Binder design against a Roseateles PEP-CTERM protein

The target is a PEP-CTERM protein-sorting domain-containing protein from unclassified Roseateles, possibly one domain of it.

Target sequence: MRLTPQQLPALITLLALLAAPSAHAADATYTDEASFLAGAGSTAMESFEGAAARARALAPISTPLLTLSTTVAPIGLQTGTDSPETGFGATAVDGSHYVSVYLPNLPQGTLRFDLAAPSTAFGFYLTDVGETPGQILLRTNSGAFASDVVVASFPPLLGNGSVRFVGLTQTQAFSRVFLTVQGVDEAYGLDKVYVSAVPEPAPAALFGLGLAALWARRRR

Starting minibinder: RKKYDAENMSKEEFKKLAEEYQKYVRAFEGDGDYDPKKTSEDKPQQAFDMAIALNEYKKLKAQ

This is the structural model for those sequences.
């Protein structure tokens, strides 16, 4: 044994730190992508580029990372901007595809994200928000933000085509997020959605564990 | 196709419609087993039609 008695606890602590991914984020909200990513740890991002463009409708939009549903606001997958279908100023933030949300003369509508896996982080871009005074509200289905939290507030007027990041991290994992956006005349865009990356055993590690199990059985 | 007539809606009809809409909203936003894919295909459209009618009723009565 090359380690001293004092070095063994330090080595175990270091190995535990290396073996334990950052599983817990703080309970916090963000209006800046860089700060969100620093707080969120490892993330996966939904760009909507793999989904076919779709006119606005009330049917859900499903991706490998999430399913997006709506109470009353029709949602579409768009590649264009500055049209009656998309509104004026909504746009993609990453690639060419984005979610367009249509809200003329409706009561406050809520979007629901059902995540494919539990997450401790949820962040995204909104475009064309803040044309009128209003707030962006998020709520998770569990933990510190299980009630609506204001993640951003708009000044009285913003120009068309505004781009804004919002997000939250939460110590307790959640599987569902609700979004309410105020301060929109007709439509807004949503794109570049981050969730926690799913820790999965590396394929090599699973293969290695299988080989070890077979070797153990062979020795018998 | 219009399923509700806000101009001819009575106050009692408004209250009943508002209660039904709120049941849908609570189910959608609740911490429970609501699943849009398992709900009737007409449910999101019905909720949309209710929301429009309720909003129009409020606008008409505010005048």
């Amino acid at each position: 044994m090359r380690l001293t008695p004092q070095q063994l606890p330090a080595l175990i602590t270091l190995l535990a730190l290396l073996a334990a991914p950052s599983a817990h984020a703080a309970d916090a909200t963000y209006t800046d992508e860089a700060s969100f990513l620093a707080g969120a740890g490892s993330t996966a991002m939904e760009s909507f580029e793999g989904a076919a463009a779709r006119a606005r409708a009330l049917a859900p939009i499903s991706t490998p990372l999430l399913t997006l549903s709506t109470t009353v606001a029709p949602i579409g997958l768009q590649t264009g901007t500055d049209s009656p279908e998309t509104g004026f100023g909504a746009t993609a933030v990453d690639g060419s595809h984005y979610v367009s949300v249509y809200l003329p003369n409706l009561p406050q509508g809520t979007l629901r994200f059902d995540l494919a896996a539990p997450s401790t982080a949820f962040g995204f871009y909104l475009t064309d928000v803040g044309e009128t005074p209003g707030q962006i509200l998020l709520r998770t289905n569990s933990g510190a933000f299980a009630s609506d939290v204001v993640v951003a507030s708009f000044p009285p007027l913003l120009g068309n085509g505004s781009v804004r990041f919002v997000g939250l991290t939460q110590t307790q994992a959640f599987s569902r997020v609700f979004l309410t956006v105020q301060g929109v005349d007709e439509a807004y865009g949503l794109d570049k959605v981050y969730v926690s990356a799913v820790p999965e055993p590396a394929p090599a590690a699973l293969f290695g564990l299988g080989l070890a199990a077979l070797w153990a059985r062979r020795r018998r | 196709r219009k399923k509700y007539d806000a101009e001819n809606m009575s106050k009692e009809e408004f209250k009943k419609l508002a209660e039904e809409y709120q049941k849908y909203v609570r189910a959608f936003e609740g911490d429970g087993d609501y699943d849009p894919k398992k709900t009737s295909e007409d449910k999101p459209q019905q909720a949309f039609d209710m929301a429009i009618a309720l909003n129009e009723y409020k606008k008409l009565k505010a005048q």

All structures and binding effects here, however plausible, are computed rather than measured.

1. Q: The starting binder has no reliable pose, so Pro44 in its second helix has no assignable contacts. What does P44R do?
A: It is predicted to boost binding greatly, and this variant becomes the parent, the design to beat. Arg44 packs against target loop residues Leu58 and Pro60. Removing proline probably steadies the helix, while arginine's long stem supplies a packing surface.

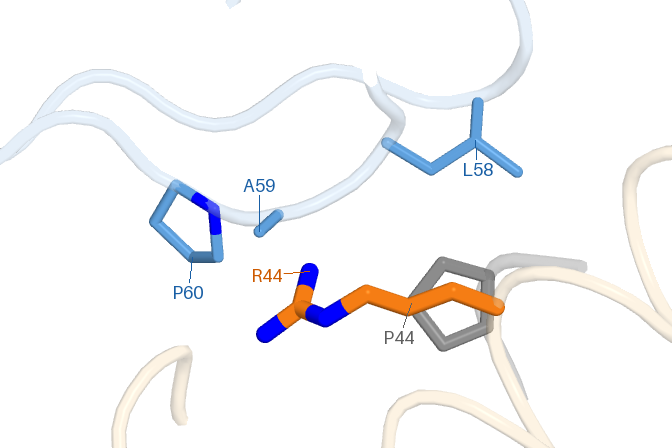
P44R near target Leu58, Ala59 and Pro60, with the old side chain gray, the new one orange and target residues blue. These views use one predicted model apiece and draw its polar contacts as dashes; the text goes by what most predictions agree on, which may be fewer bonds.

2. Q: Phe28, in the binder's first helix, packs against target Ser69, Thr70, Thr71, Thr110, Leu111 and Arg112, and forms a backbone hydrogen bond with Arg112. Binder Gln45 grazes target Leu58. How do F28Y and Q45F fare together?
A: The calculation strongly disfavors them, and no reliable pose remains. Tyrosine's hydroxyl may not fit the site, but either substitution could be responsible.

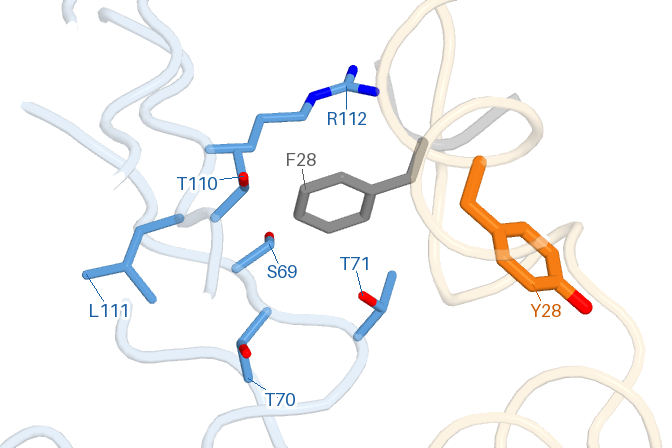
F28Y near target Ser69, Thr71, Thr110 and Arg112.

3. Q: Binder Glu41 brushes target Leu58 and Ala59, while Arg44 rests on Leu58 and Pro60. What follows from E41Q with R44E?
A: Predicted binding diminishes sharply. Gln41 keeps its light contacts, but Glu44 misses Pro60, and binder Glu29 loses a hydrogen bond to target Thr110. Shorter reach or reversed charge at 44 may matter, though the substitutions are not separated.

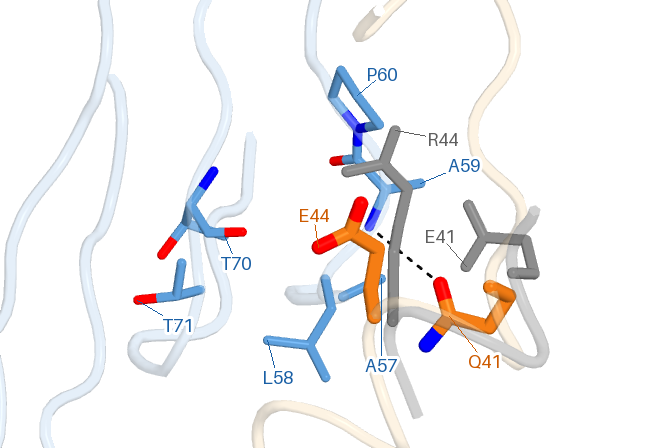
E41Q and R44E near target Leu58, Ala59 and Pro60.

4. Q: Beside binder Phe28 and its broad contact patch, Glu29 hydrogen-bonds to target Thr110 and makes a backbone hydrogen bond with Arg139. What about F28D with E29W?
A: The pair is heavily disfavored by the calculation and yields no dependable pose. A small, charged aspartate is probably a poor replacement for the ring, although tryptophan may contribute.

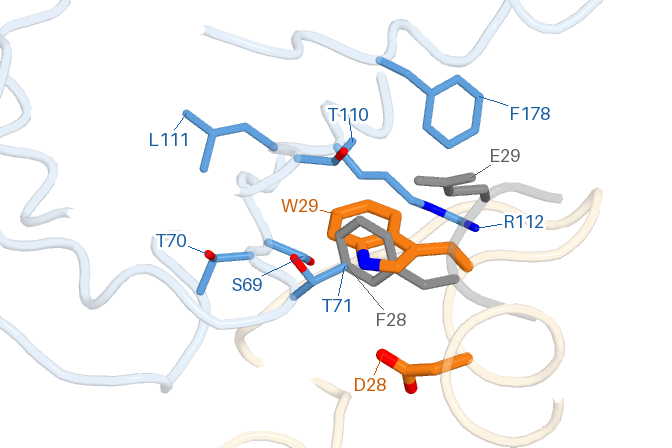
F28D and E29W overlaid on the parent's pose, near target Thr71, Thr110, Arg112 and Phe178.

5. Q: Binder Phe28 lies between the target's Ser69–Thr71 and Thr110–Arg112 segments. What does F28I do alone?
A: It is predicted to diminish binding greatly. The binder adopts a different pose, with Ile28 against target Val72. Isoleucine is hydrophobic, but its branched shape apparently cannot stand in for a flat ring.

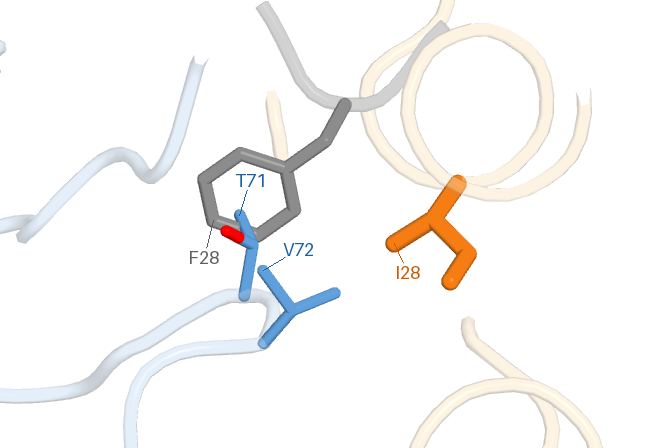
F28I near target Thr71 and Val72, with the parent overlaid on the variant's pose.

6. Q: How does F28M, which offers those same target segments a flexible side chain, compare?
A: The calculation disfavors it by a wide margin. The pose shifts and Met28 finds no stable partner. Binder Tyr34 gains a backbone hydrogen bond with target Arg112, but Phe48 leaves target Val72. The rigid ring seems to hold the binder in register.

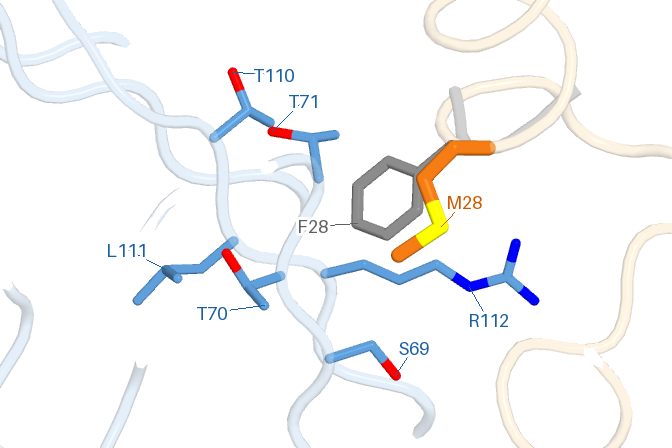
F28M near target Ser69, Thr71, Thr110 and Arg112.

7. Q: Gly30, in the binder's loop, lightly touches target Arg112 and Phe178. What is the effect of G30V?
A: A large drop in binding is predicted, with no trustworthy pose. Valine may crowd the target or resist a backbone turn that glycine allows.

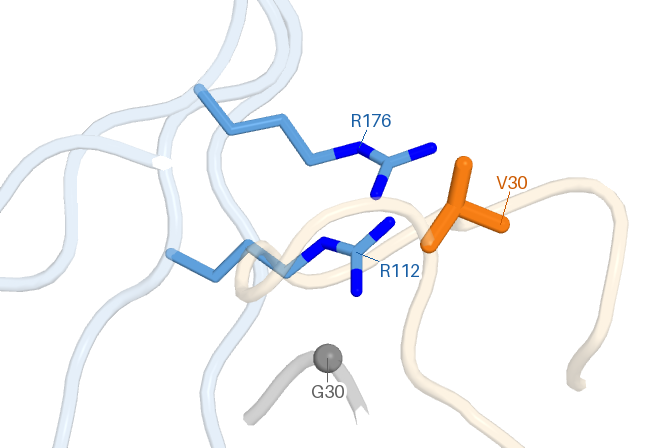
G30V overlaid on the parent's pose, near target Arg112 and Arg176.

8. Q: F28L puts leucine where the binder's ring meets target Ser69–Thr71 and Thr110–Arg112. What happens?
A: This variant is strongly disfavored by the calculation. The binder docks differently, and Leu28 only skims target Val72. Together with isoleucine and methionine, this suggests that the site needs phenylalanine's shape as well as its hydrophobicity.

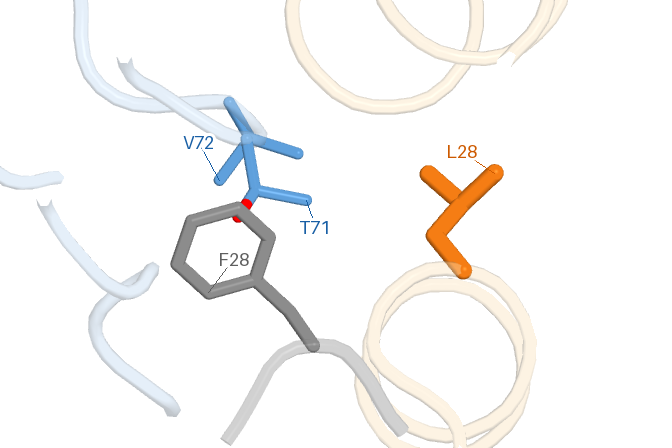
F28L near target Thr71 and Val72, with the parent overlaid on the variant's pose.

9. Q: Binder Arg44 spans target Leu58 and Pro60. How does R44V fare?
A: It is predicted to diminish binding. Val44 retains Leu58 but, like glutamate, misses Pro60, and a new contact between binder Tyr24 and target Thr71 does not compensate. Arginine's length and greater helix preference may both count.

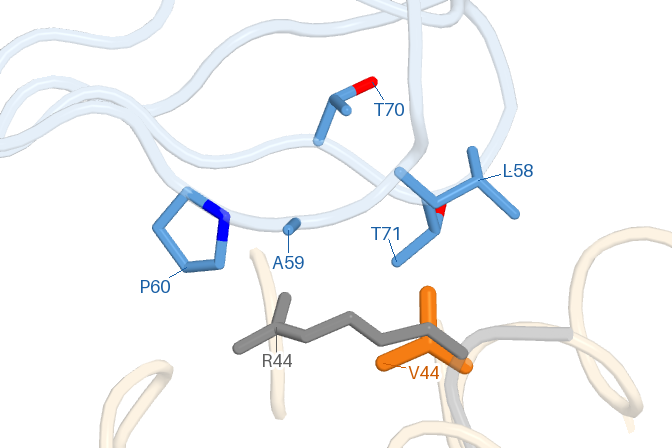
R44V near target Leu58, Ala59 and Pro60.

10. Q: Binder Tyr21, in the first helix, packs on target Val72. Phe48, in the second, meets target Leu58, Val72, Pro74 and Pro104. What do Y21V and F48M do?
A: The calculation disfavors the combination. Met48 keeps the same partners, but Val21 makes no lasting contact, and binder Pro36 leaves target Thr67. Losing either ring could loosen the packing around Val72.

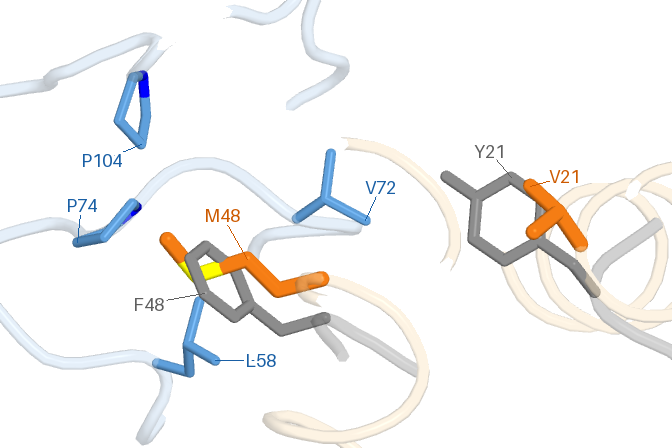
Y21V and F48M near target Leu58, Val72, Pro74 and Pro104.

11. Q: Ile52, in the binder's second helix, leans on target loop residue Leu106. What does I52F change?
A: Predicted binding is essentially level, so the parent stays. Phe52 also packs on Leu106, and its extra bulk finds no additional partner.

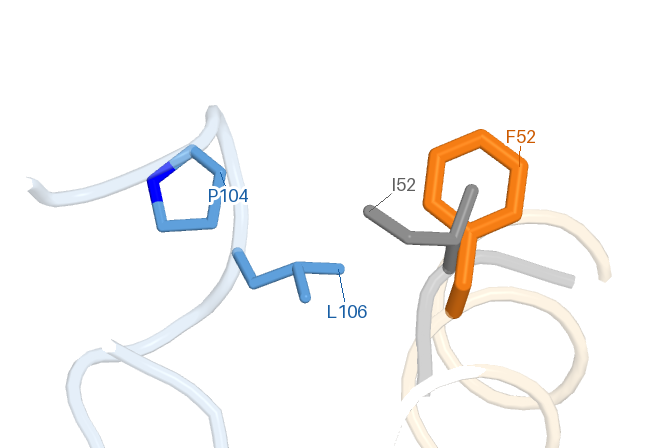
I52F near target Pro104 and Leu106.

12. Q: Binder Glu29 hydrogen-bonds with target Thr110 and Arg139, and Ile52 contacts target Leu106. What comes of E29F with I52L?
A: The calculation shows no real preference, and neither substitution is kept. Phe29 packs against target Thr110, Arg139 and Phe178, perhaps offsetting the lost hydrogen bonds. Leu52 preserves the Leu106 contact.

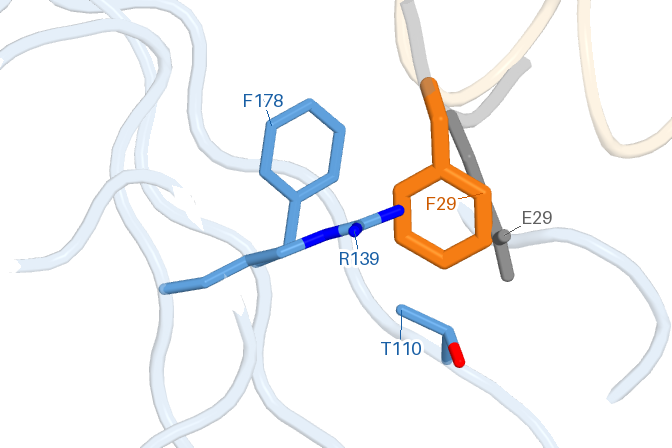
E29F near target Thr110, Arg139 and Phe178.

13. Q: Binder Tyr21 and Phe48 share target Val72, with Phe48 also touching Leu58, Pro74 and Pro104. How do Y21W and F48Y perform?
A: They are predicted to boost binding, and this variant becomes the parent. Trp21 stays on Val72, while Tyr48 keeps Leu58 and Val72 but leaves the prolines. Binder Tyr24 gains target Thr71, and Phe28 loses target Leu111. Larger rings may cover Val72 better, though neither substitution can be credited alone.

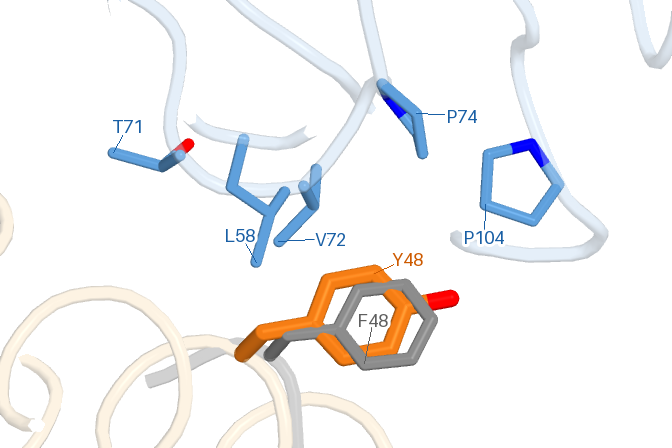
F48Y near target Leu58, Val72, Pro74 and Pro104.

14. Q: In the new parent, binder Ile52 still rests on target Leu106. What does I52K do?
A: Little change in binding is predicted, and isoleucine stays. Lys52 only grazes Leu106, but binder Tyr48 now reaches it, and binder Trp21 and Glu29 gain contacts with target Gln108. Position 52 may be exposed enough to accept a charge.

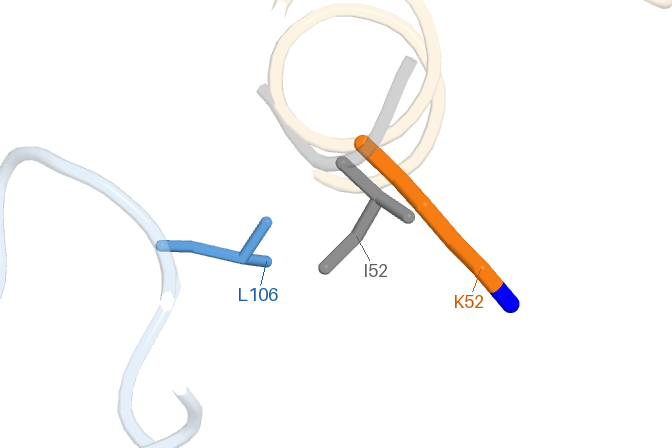
I52K near target Leu106.

15. Q: Binder Glu29 now forms a salt bridge and a backbone hydrogen bond with target Arg139, while Lys37 in the binder's loop has no regular partner. What about E29D with K37V?
A: This variant is disfavored by the calculation. Asp29 keeps the salt bridge but loses the backbone bond, and Val37 remains unengaged. The E29F variant lost that bond without penalty, so the contacts do not settle the cause. Aspartate may suit the helix less, or valine the loop.

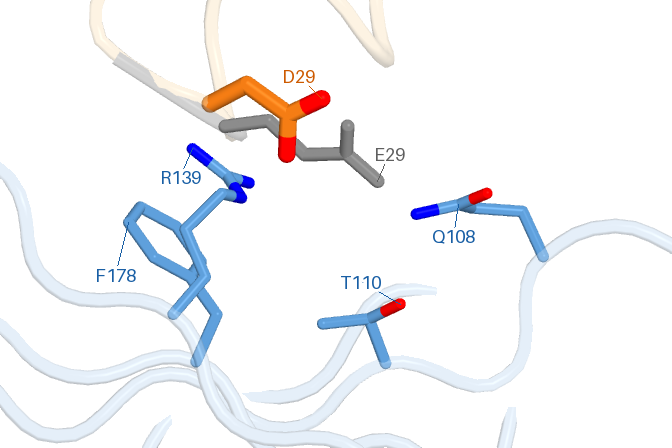
E29D near target Thr110, Arg139 and Phe178.

16. Q: Binder Tyr48 packs against target Leu58 and Val72. What is the result of Y48L?
A: Predicted binding diminishes. Leu48 touches the same residues, but binder Tyr24 and Tyr34 lose target Thr71 and Arg112, respectively, despite gains at Phe28 and Glu29. A broad ring at 48 probably helps seat the whole binder.

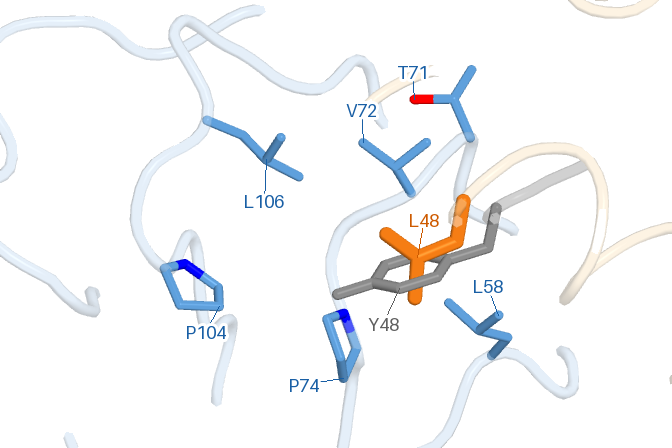
Y48L near target Leu58, Thr71 and Val72.

17. Q: Binder Ile52 and Asn55, a helical turn apart, both contact target Leu106. How do I52K and N55V fare together?
A: The calculation rates them about even with the parent, which is retained. Both new residues pack on Leu106, and Val55 adds target Pro107. Further contact along this loop seems to bring little benefit.

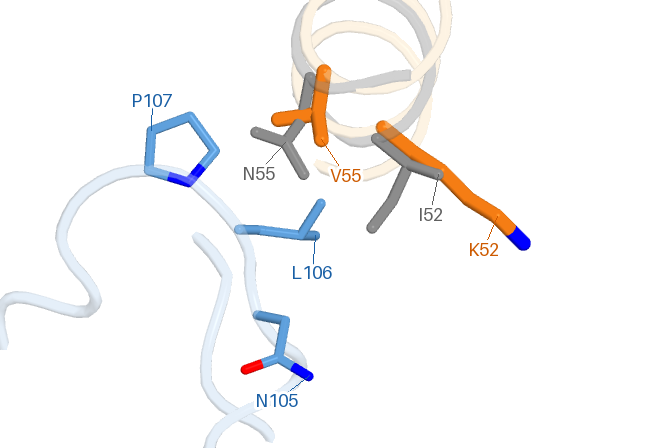
I52K and N55V near target Asn105, Leu106 and Pro107.

The best design overall is variant 13, carrying P44R, Y21W and F48Y. It has a confidently modelled interface and is strongly favored over the start.

Final sequence: RKKYDAENMSKEEFKKLAEEWQKYVRAFEGDGDYDPKKTSEDKRQQAYDMAIALNEYKKLKAQ

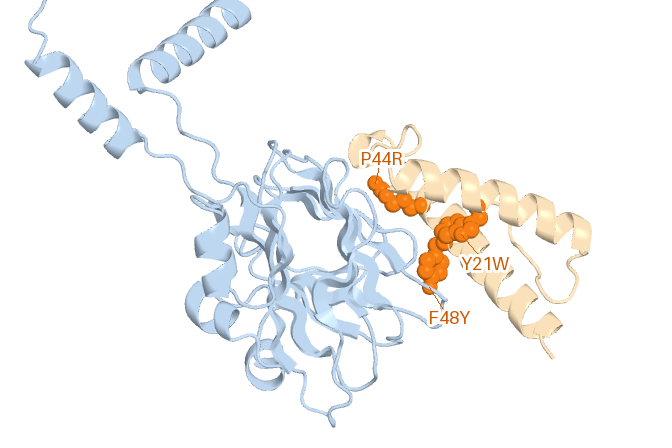
The final complex, with the target pale blue, the binder pale orange and side chains that differ from the start as orange spheres.

The predictions favor phenylalanine at binder position 28, set against target Ser69–Thr71 and Arg112, with glycine nearby at 30. They favor arginine at 44 reaching across target Leu58 and Pro60, and large aromatic residues around target Val72, best as Trp21 paired with Tyr48. Binder Glu29 pairs with target Arg139, although phenylalanine appears tolerable there. Binder Tyr24, Tyr34 and Pro36 add packing but were never varied. Position 52, beside target Leu106, accepts varied side chains without predicted gain. The calculations argue against nonaromatic replacements at 28, proline or valine at 44, valine at 30 and leucine at 48.